# A nanobody on the helical face of a nucleotidyltransferase domain

Let's begin with a phenylalanine. It sits on a helix of our target, a nucleotidyltransferase domain-containing protein from Phaeodactylibacter sp., with another phenylalanine on one side and an aspartate on the other. Oily surface and negative charge meet here, and a 113-residue nanobody is placed across that boundary. All the structures and binding outcomes you will see come from computation, and none is measured.

Here is the target: MTNRIESNPYLSTAQMSQIRTLCTQYRVASLHLFGSAVTGHFREDSDVDLLVRFQEMDILEYADNFFDFLDELRKVAKREVDLVIEKDLSNPLLIEEINANKALIYEQEDSKVVA

And here is the starting nanobody: DVQLQASGGGSVQAGGSLRLSCVASQNISSSPLMGWYRQVPGSQRERVALIFGDEAYYAGSVEGRFTISRDNAKNSIYLQMNNLKPEDSAVYYCRAAKKRSYWGQGTQVTVSS

Computed backbone of the complex, before any changes:
Amino acid sequence: MTNRIESNPYLSTAQMSQIRTLCTQYRVASLHLFGSAVTGHFREDSDVDLLVRFQEMDILEYADNFFDFLDELRKVAKREVDLVIEKDLSNPLLIEEINANKALIYEQEDSKVVA
Amino acid sequence: DVQLQASGGGSVQAGGSLRLSCVASQNISSSPLMGWYRQVPGSQRERVALIFGDEAYYAGSVEGRFTISRDNAKNSIYLQMNNLKPEDSAVYYCRAAKKRSYWGQGTQVTVSS
């Protein structure tokens, strides 16, 4: 059983399923929802705040995946997306707040266990 | 909504240089990813140069000849292209990520042999 969320008022079960499919397609390692959508202050015009960590890959492929994932997420969510890369966070207070209030959408299965 | 205006293209002989500019309508200092792509008719856009965070990255075919840079005070991204070859001929597009990705309208580069 996973600790991932199945839906919330602003992202349906179907949207979450589509987002998880995009995560596989674009080689995401983990994706979390944070910000107003988790804290209960979300409005109809609010952005969806997402924290992403990608699998290891060539930097040029990573850049392409970031661009395309962002654009596809916007299409699925039908709203603006603030896609934050986990390793780019540097503000300790923001990091602490995000980690305390984030909700798991997707986490890749452990791929290092290969026969 | 961000608008990107690309310029600086033109015609040049092989071995020549051009500098492309891309001006954003809004502050781009917070953009995590921006760069230059190019496209010849009938092909997909291909990646040329990127700034990801504070680091620059290049396609192998242009490394050592092209230099990407940003000037946050002018909301601009540049591509200095040296030792141009006929195969560098294409429409060049800038791209930047913010709440979504944005594309410039393109600027034509034509390199004659």

Numbering runs sequentially along each chain, without an antibody scheme. Our phenylalanine is the target's Phe67, and the binder meets it with framework Tyr37, CDR1 Leu33, and CDR3 Arg95, Ala97 and Ser101. Every mutation is made in the binder, and each trial is compared with the parent sequence, meaning the best design so far.

## The helical face and its borders

Trial 1 is p.Leu33Asp, in CDR1, where the leucine packs against the target's Ala63, Phe66 and Phe67. Provided this mutation is present, the binder's hold is predicted to loosen sharply. The variant has no reliable pose, so we have no new contacts to read. The likely trouble is that aspartate gives up hydrophobic packing and brings a charge that is costly to bury against aromatic rings.

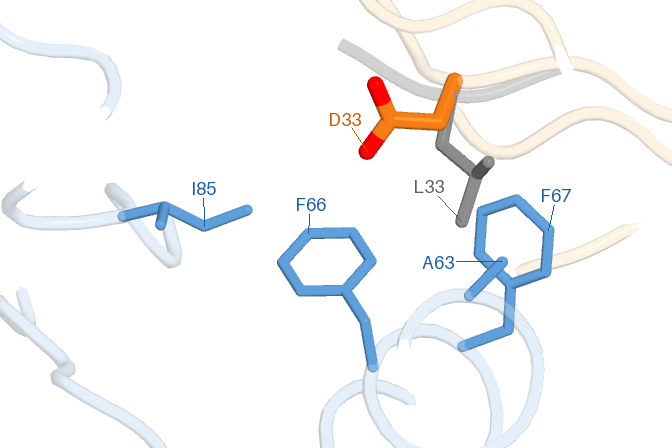
The p.Leu33Asp site with target Ala63, Phe66, Phe67 and Ile85; in these close-ups the old side chain is gray, the new one orange and the target's residues blue. Only one of the repeated predictions is pictured each time, with dashes for its possible hydrogen bonds; some don't hold up in repeat predictions, and the text doesn't count them.

Trial 2, p.Tyr57Asp, replaces a CDR2 tyrosine that rests on the target's Ile59. The predicted binding outcome, relative to the parent sequence, is a loss. Again the placement is uncertain. An aromatic ring can cover a branched hydrocarbon, and a short carboxylate probably makes a poor substitute.

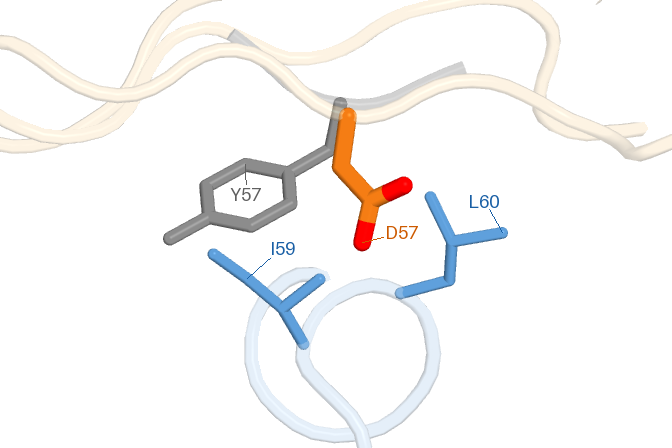
Position 57 in p.Tyr57Asp, beside target Ile59 and Leu60.

Trial 3 combines p.Phe52Asn, p.Arg100Gly and p.Ser101Arg. In CDR2, Phe52 packs on the target's Ile59, Tyr62 and Ile85. In CDR3, Arg100 lies against the target's Arg74, despite their like charges, while Ser101 touches target Phe67 and hydrogen-bonds to Asp71 through both backbone and side chain. Where these mutations are made, computed affinity slips, and no convincing complex emerges. Lost hydrophobic cover or a disturbed CDR3 could be responsible, but we cannot separate the effects.

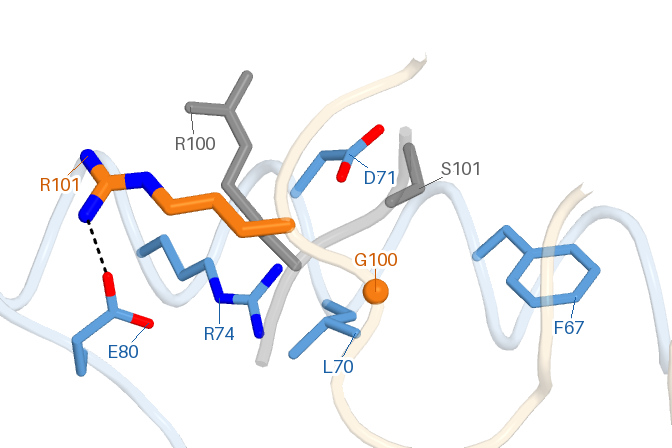
The p.Arg100Gly and p.Ser101Arg mutations, with target Phe67, Leu70, Asp71, Arg74 and Glu80.

Trial 4 brings p.Ala59Gly, p.Arg100Met and p.Ser101Ala. The binder's Ala59, in CDR2, only grazes target Leu60, and the other two positions face the target's Arg74 and Asp71 as before. The modelled grip of this variant loosens, and its pose is unresolved. Methionine removes a like-charge pairing, but alanine removes a hydrogen-bonding hydroxyl and glycine adds flexibility. Any of them might contribute, and we still have the starting design as our parent sequence.

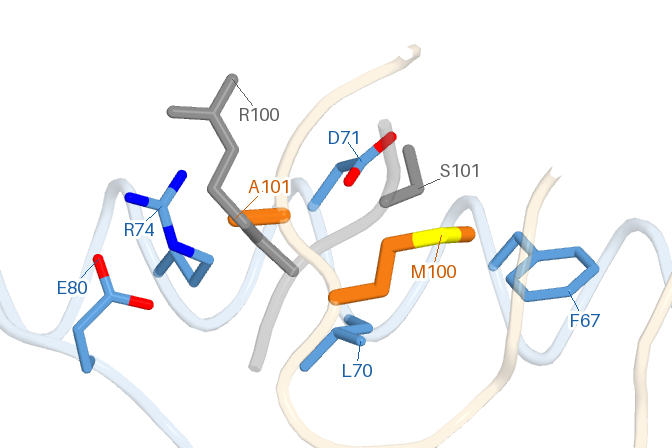
The p.Arg100Met and p.Ser101Ala mutations near target Phe67, Leu70, Asp71, Arg74 and Glu80.

## Along CDR1 and CDR3

Trial 5 is p.Ser30Asn, at a CDR1 position with no persistent target contact. With asparagine present, the binder's hold is expected to stay about the same. The new side chain finds no lasting partner either, as we might expect for a polar exchange away from the interface. We keep the serine.

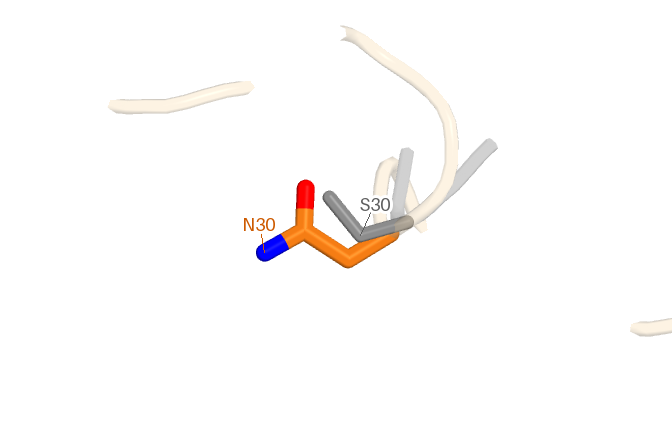
The p.Ser30Asn site, with no target residue near enough to draw.

Trial 6, p.Lys98Tyr, changes a CDR3 lysine that just brushes the target's Leu70 and Val81. The computed outcome against the parent sequence is a gain, and we carry the tyrosine forward.

Yet the tyrosine has no steady contact with the target. Elsewhere, binder Tyr37 loses its hydrogen bond to target Asp64, binder Leu50 leaves target Ala63, and binder Asp1 comes near the like-charged target Glu80. These shifts do not explain the improvement. An effect on the shape of the loop is possible, but that is conjecture.

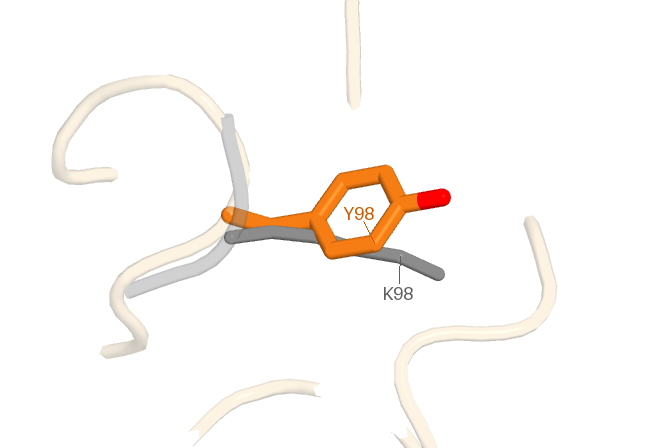
The p.Lys98Tyr site, where no target residue is close enough to be shown.

Trial 7 returns to CDR1 with p.Leu33Ser, replacing the leucine that lies on the target's Ala63, Phe66 and Phe67. Where serine is introduced, predicted affinity falls steeply, with no dependable pose. Notice that serine is uncharged. Charge alone therefore seems insufficient to explain the aspartate result, and what both variants lack is leucine's hydrocarbon bulk.

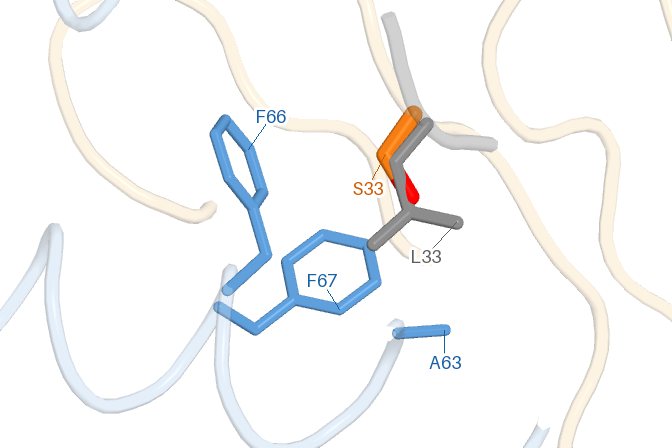
Position 33 in p.Leu33Ser, facing target Ala63, Phe66 and Phe67.

Trial 8 joins p.Leu33Phe, p.Tyr57Pro and p.Arg95Thr. Leu33 occupies that same aromatic patch and Tyr57 covers target Ile59. Arg95 packs on target Phe67, and in the starting design it also forms salt bridges with target Asp68 and Asp71. The variant's grip is predicted to loosen greatly, and its position on the target is unclear. Phenylalanine may fit poorly despite being hydrophobic, proline constrains the backbone, and threonine lacks arginine's reach. This trial cannot tell us which matters most.

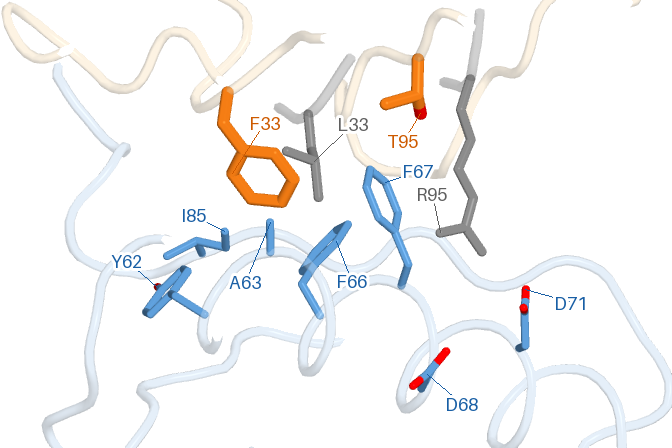
The p.Leu33Phe and p.Arg95Thr mutations, with target Tyr62, Ala63, Phe66, Phe67, Asp68, Asp71 and Ile85.

Trial 9 is p.Lys99Tyr. This CDR3 lysine makes a salt bridge with the target's Asp47 and packs against its Glu80. Set beside the parent sequence, the modelled outcome is a loss.

Here we do have a pose. The tyrosine lies on target Glu80, Val81 and Asp82, but the salt bridge is gone. Binder Phe52 gains contact with target Phe66 while binder Ala97 loses it, and binder Asp1 moves away from target Glu80. My reading is that this acidic corner prefers a positive charge, and extra packing does not repay its removal.

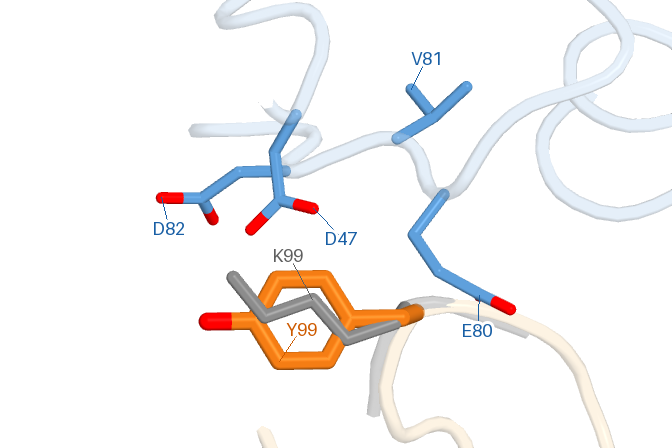
The p.Lys99Tyr mutation among target Asp47, Glu80, Val81 and Asp82.

Trial 10 tests p.Tyr57Arg, p.Ala96Ser and p.Ser101Tyr together. Tyr57 sits on target Ile59, Ala96 in CDR3 skims target Phe67, and Ser101 touches that ring while hydrogen-bonding to target Asp71. With all three mutations present, the predicted hold weakens drastically, and no trustworthy pose remains. Charge beside the isoleucine or crowding at position 101 is a plausible cause, though neither is isolated. The parent sequence still carries only p.Lys98Tyr.

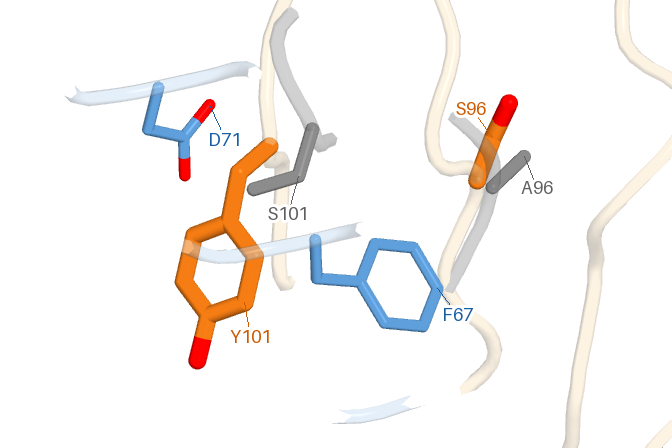
The p.Ser101Tyr and p.Ala96Ser variant laid onto the earlier design's pose, with target Phe67 and Asp71.

## The CDR2 edge and the aromatic patch

Trial 11, p.Gly53Ser, adds a side chain at a CDR2 position that has no regular contact with the target. The predicted outcome is a gain over the parent sequence, so the serine joins Tyr98 from here on. It hydrogen-bonds to the target's Asp88, and neighbouring binder Phe52 now packs on target Phe66 as well. A small hydroxyl suits a nearby carboxylate, and replacing glycine may also steady the loop.

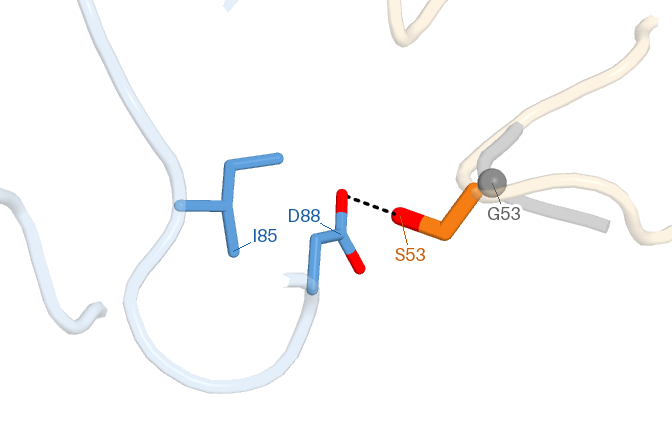
The p.Gly53Ser mutation beside target Ile85 and Asp88.

Trial 12 is p.Pro32Tyr, in CDR1, where the proline now nestles against the target's Phe66 and Ile85. Where tyrosine takes its place, expected affinity drops heavily, and the binder has no settled placement. Proline supplies a compact nonpolar ring and restricts the backbone. Tyrosine probably disrupts that shape, needs too much room, or both.

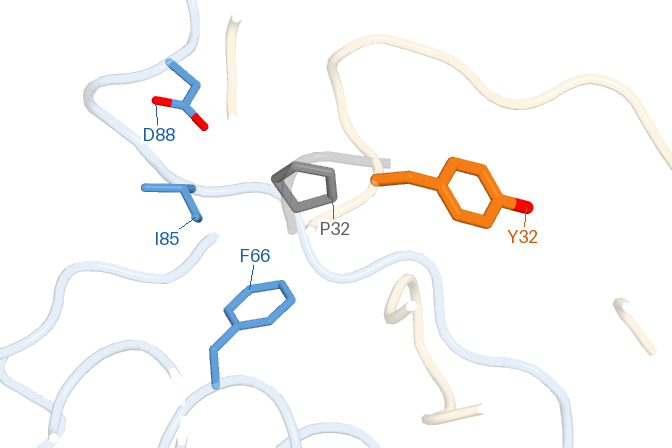
The p.Pro32Tyr variant overlaid on the earlier design's pose, with target Phe66, Ile85 and Asp88.

Trial 13 changes only the serine that touches target Phe67 and hydrogen-bonds to target Asp71: p.Ser101Trp. The computed grip loosens severely, again without a credible pose. Tryptophan removes the hydroxyl and adds a bulky ring system that could push the backbone away from the aspartate. The arginine, alanine and tyrosine variants also lack serine's short hydroxyl and also fare worse, although they carry other mutations too.

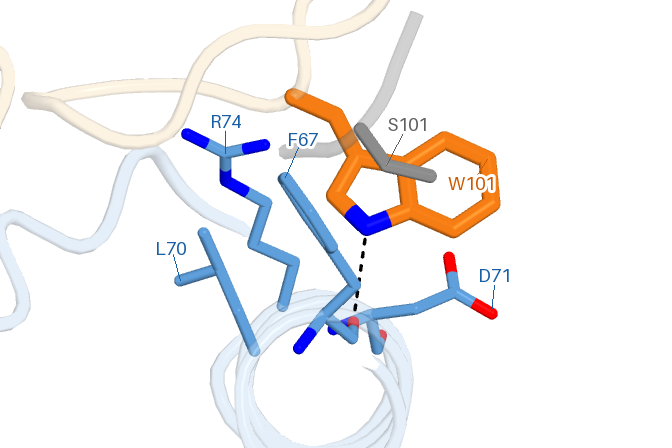
Position 101 in p.Ser101Trp, with target Phe67, Leu70, Asp71 and Arg74.

Trial 14 is p.Phe52Leu. In the current parent sequence, this CDR2 ring reaches the target's Ile59, Tyr62, Ala63, Phe66 and Ile85. Provided leucine is present, the hold is predicted to remain roughly unchanged. Leucine retains only the packing on target Ile59 and Tyr62, which suggests that nonpolar cover there is enough. The asparagine variant is consistent with this, though it is no clean test. We keep phenylalanine in the parent sequence.

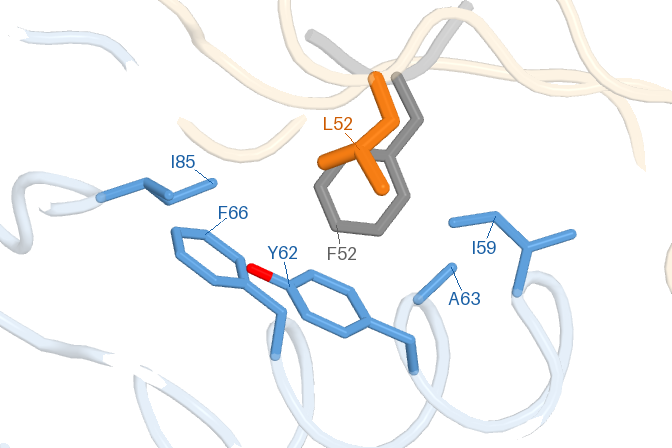
The p.Phe52Leu mutation against target Ile59, Tyr62, Ala63, Phe66 and Ile85.

Trial 15 combines p.Met34Val, p.Phe52Leu and p.Tyr102Trp. Phe52 covers the patch we have just seen, while Met34 in CDR1 and Tyr102 in CDR3 have no sustained target contacts. The modelled outcome is a gain, and all three enter the parent sequence.

Leu52 again packs on target Ile59 and Tyr62, and neither Val34 nor Trp102 engages the target steadily. Since leucine alone makes little difference, the benefit presumably involves one or both of its companions, perhaps through the binder's internal packing. The interface contacts do not account for it.

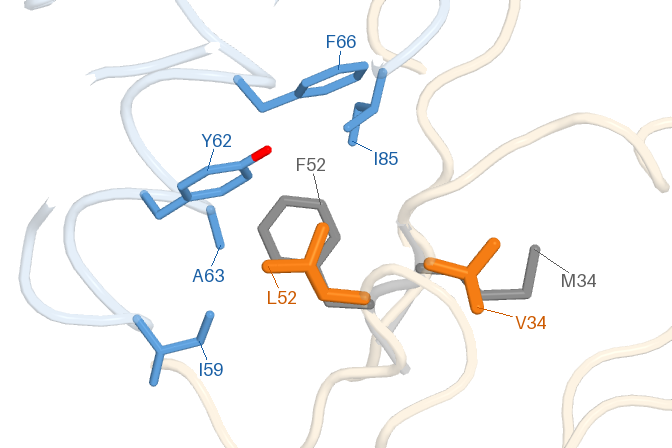
The p.Phe52Leu and p.Met34Val mutations, with target Ile59, Tyr62, Ala63, Phe66 and Ile85.

Trial 16 introduces p.Pro32Asp, p.Arg95Leu and p.Ala97Pro. Pro32 packs on target Phe66 and Ile85, Arg95 on target Phe67, and Ala97 on both phenylalanines. Where these mutations are made, predicted affinity plunges, and no pose can be relied on. The variant puts charge beside a nonpolar patch, removes a positive charge near target aspartates and constrains CDR3. Each could hurt, so we cannot blame any one of them.

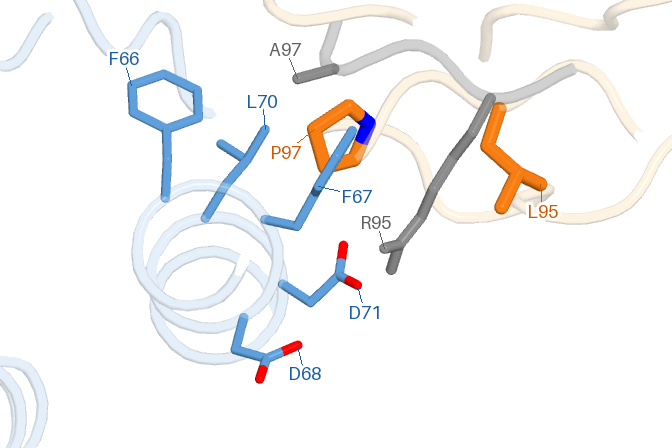
The p.Ala97Pro and p.Arg95Leu variant laid over the earlier design's pose, with target Phe66, Phe67, Asp68, Leu70 and Asp71.

## The whole interface

The best design overall comes from trial 15 and carries p.Met34Val, p.Phe52Leu, p.Gly53Ser, p.Lys98Tyr and p.Tyr102Trp. It is predicted to bind far better than the starting nanobody, and its interface is modelled with confidence.

Here is its sequence: DVQLQASGGGSVQAGGSLRLSCVASQNISSSPLVGWYRQVPGSQRERVALILSDEAYYAGSVEGRFTISRDNAKNSIYLQMNNLKPEDSAVYYCRAAYKRSWWGQGTQVTVSS

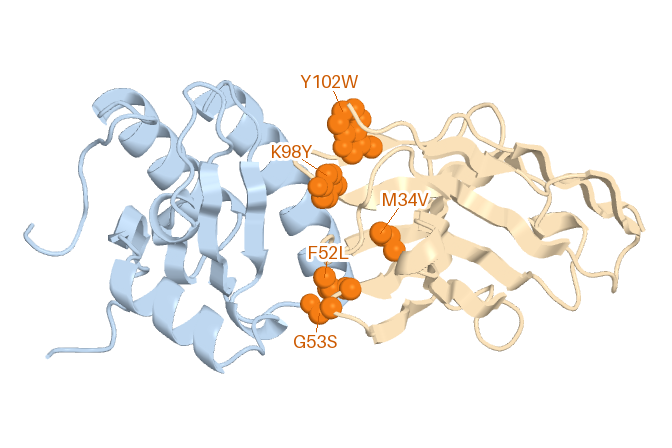
The whole final complex, with the target in pale blue, the binder in pale orange and side chains that differ from the start as orange spheres.

So what does this target want? The predictions favor close nonpolar packing on its Phe66 and Phe67, supplied by the binder's Pro32, Leu33, Ala97 and the long side chain of Arg95. Single mutations give the clearest support for keeping the proline and the leucine. Next door, target Ile59 and Tyr62 accept either leucine or phenylalanine at binder position 52, with binder Tyr57 adding cover on the isoleucine.

Around that centre, the predictions favor partners for the target's acids. Binder Lys99 pairs with Asp47 and Asp82, Ser53 hydrogen-bonds to Asp88, and Ser101 meets Asp71, through its backbone in the final model. Framework Arg47, never varied, forms a salt bridge with target Asp64. Binder Val34, Tyr98 and Trp102 belong to the favored design too, although their roles remain unexplained.

The predictions argue against small polar or acidic residues at binder position 33, aspartate at 57, bulky aromatics at 32 and 101, and trading the positive charge at 99 for a ring. They favor a snug, oily centre with short hydrogen-bond donors and positive charges around its acidic rim.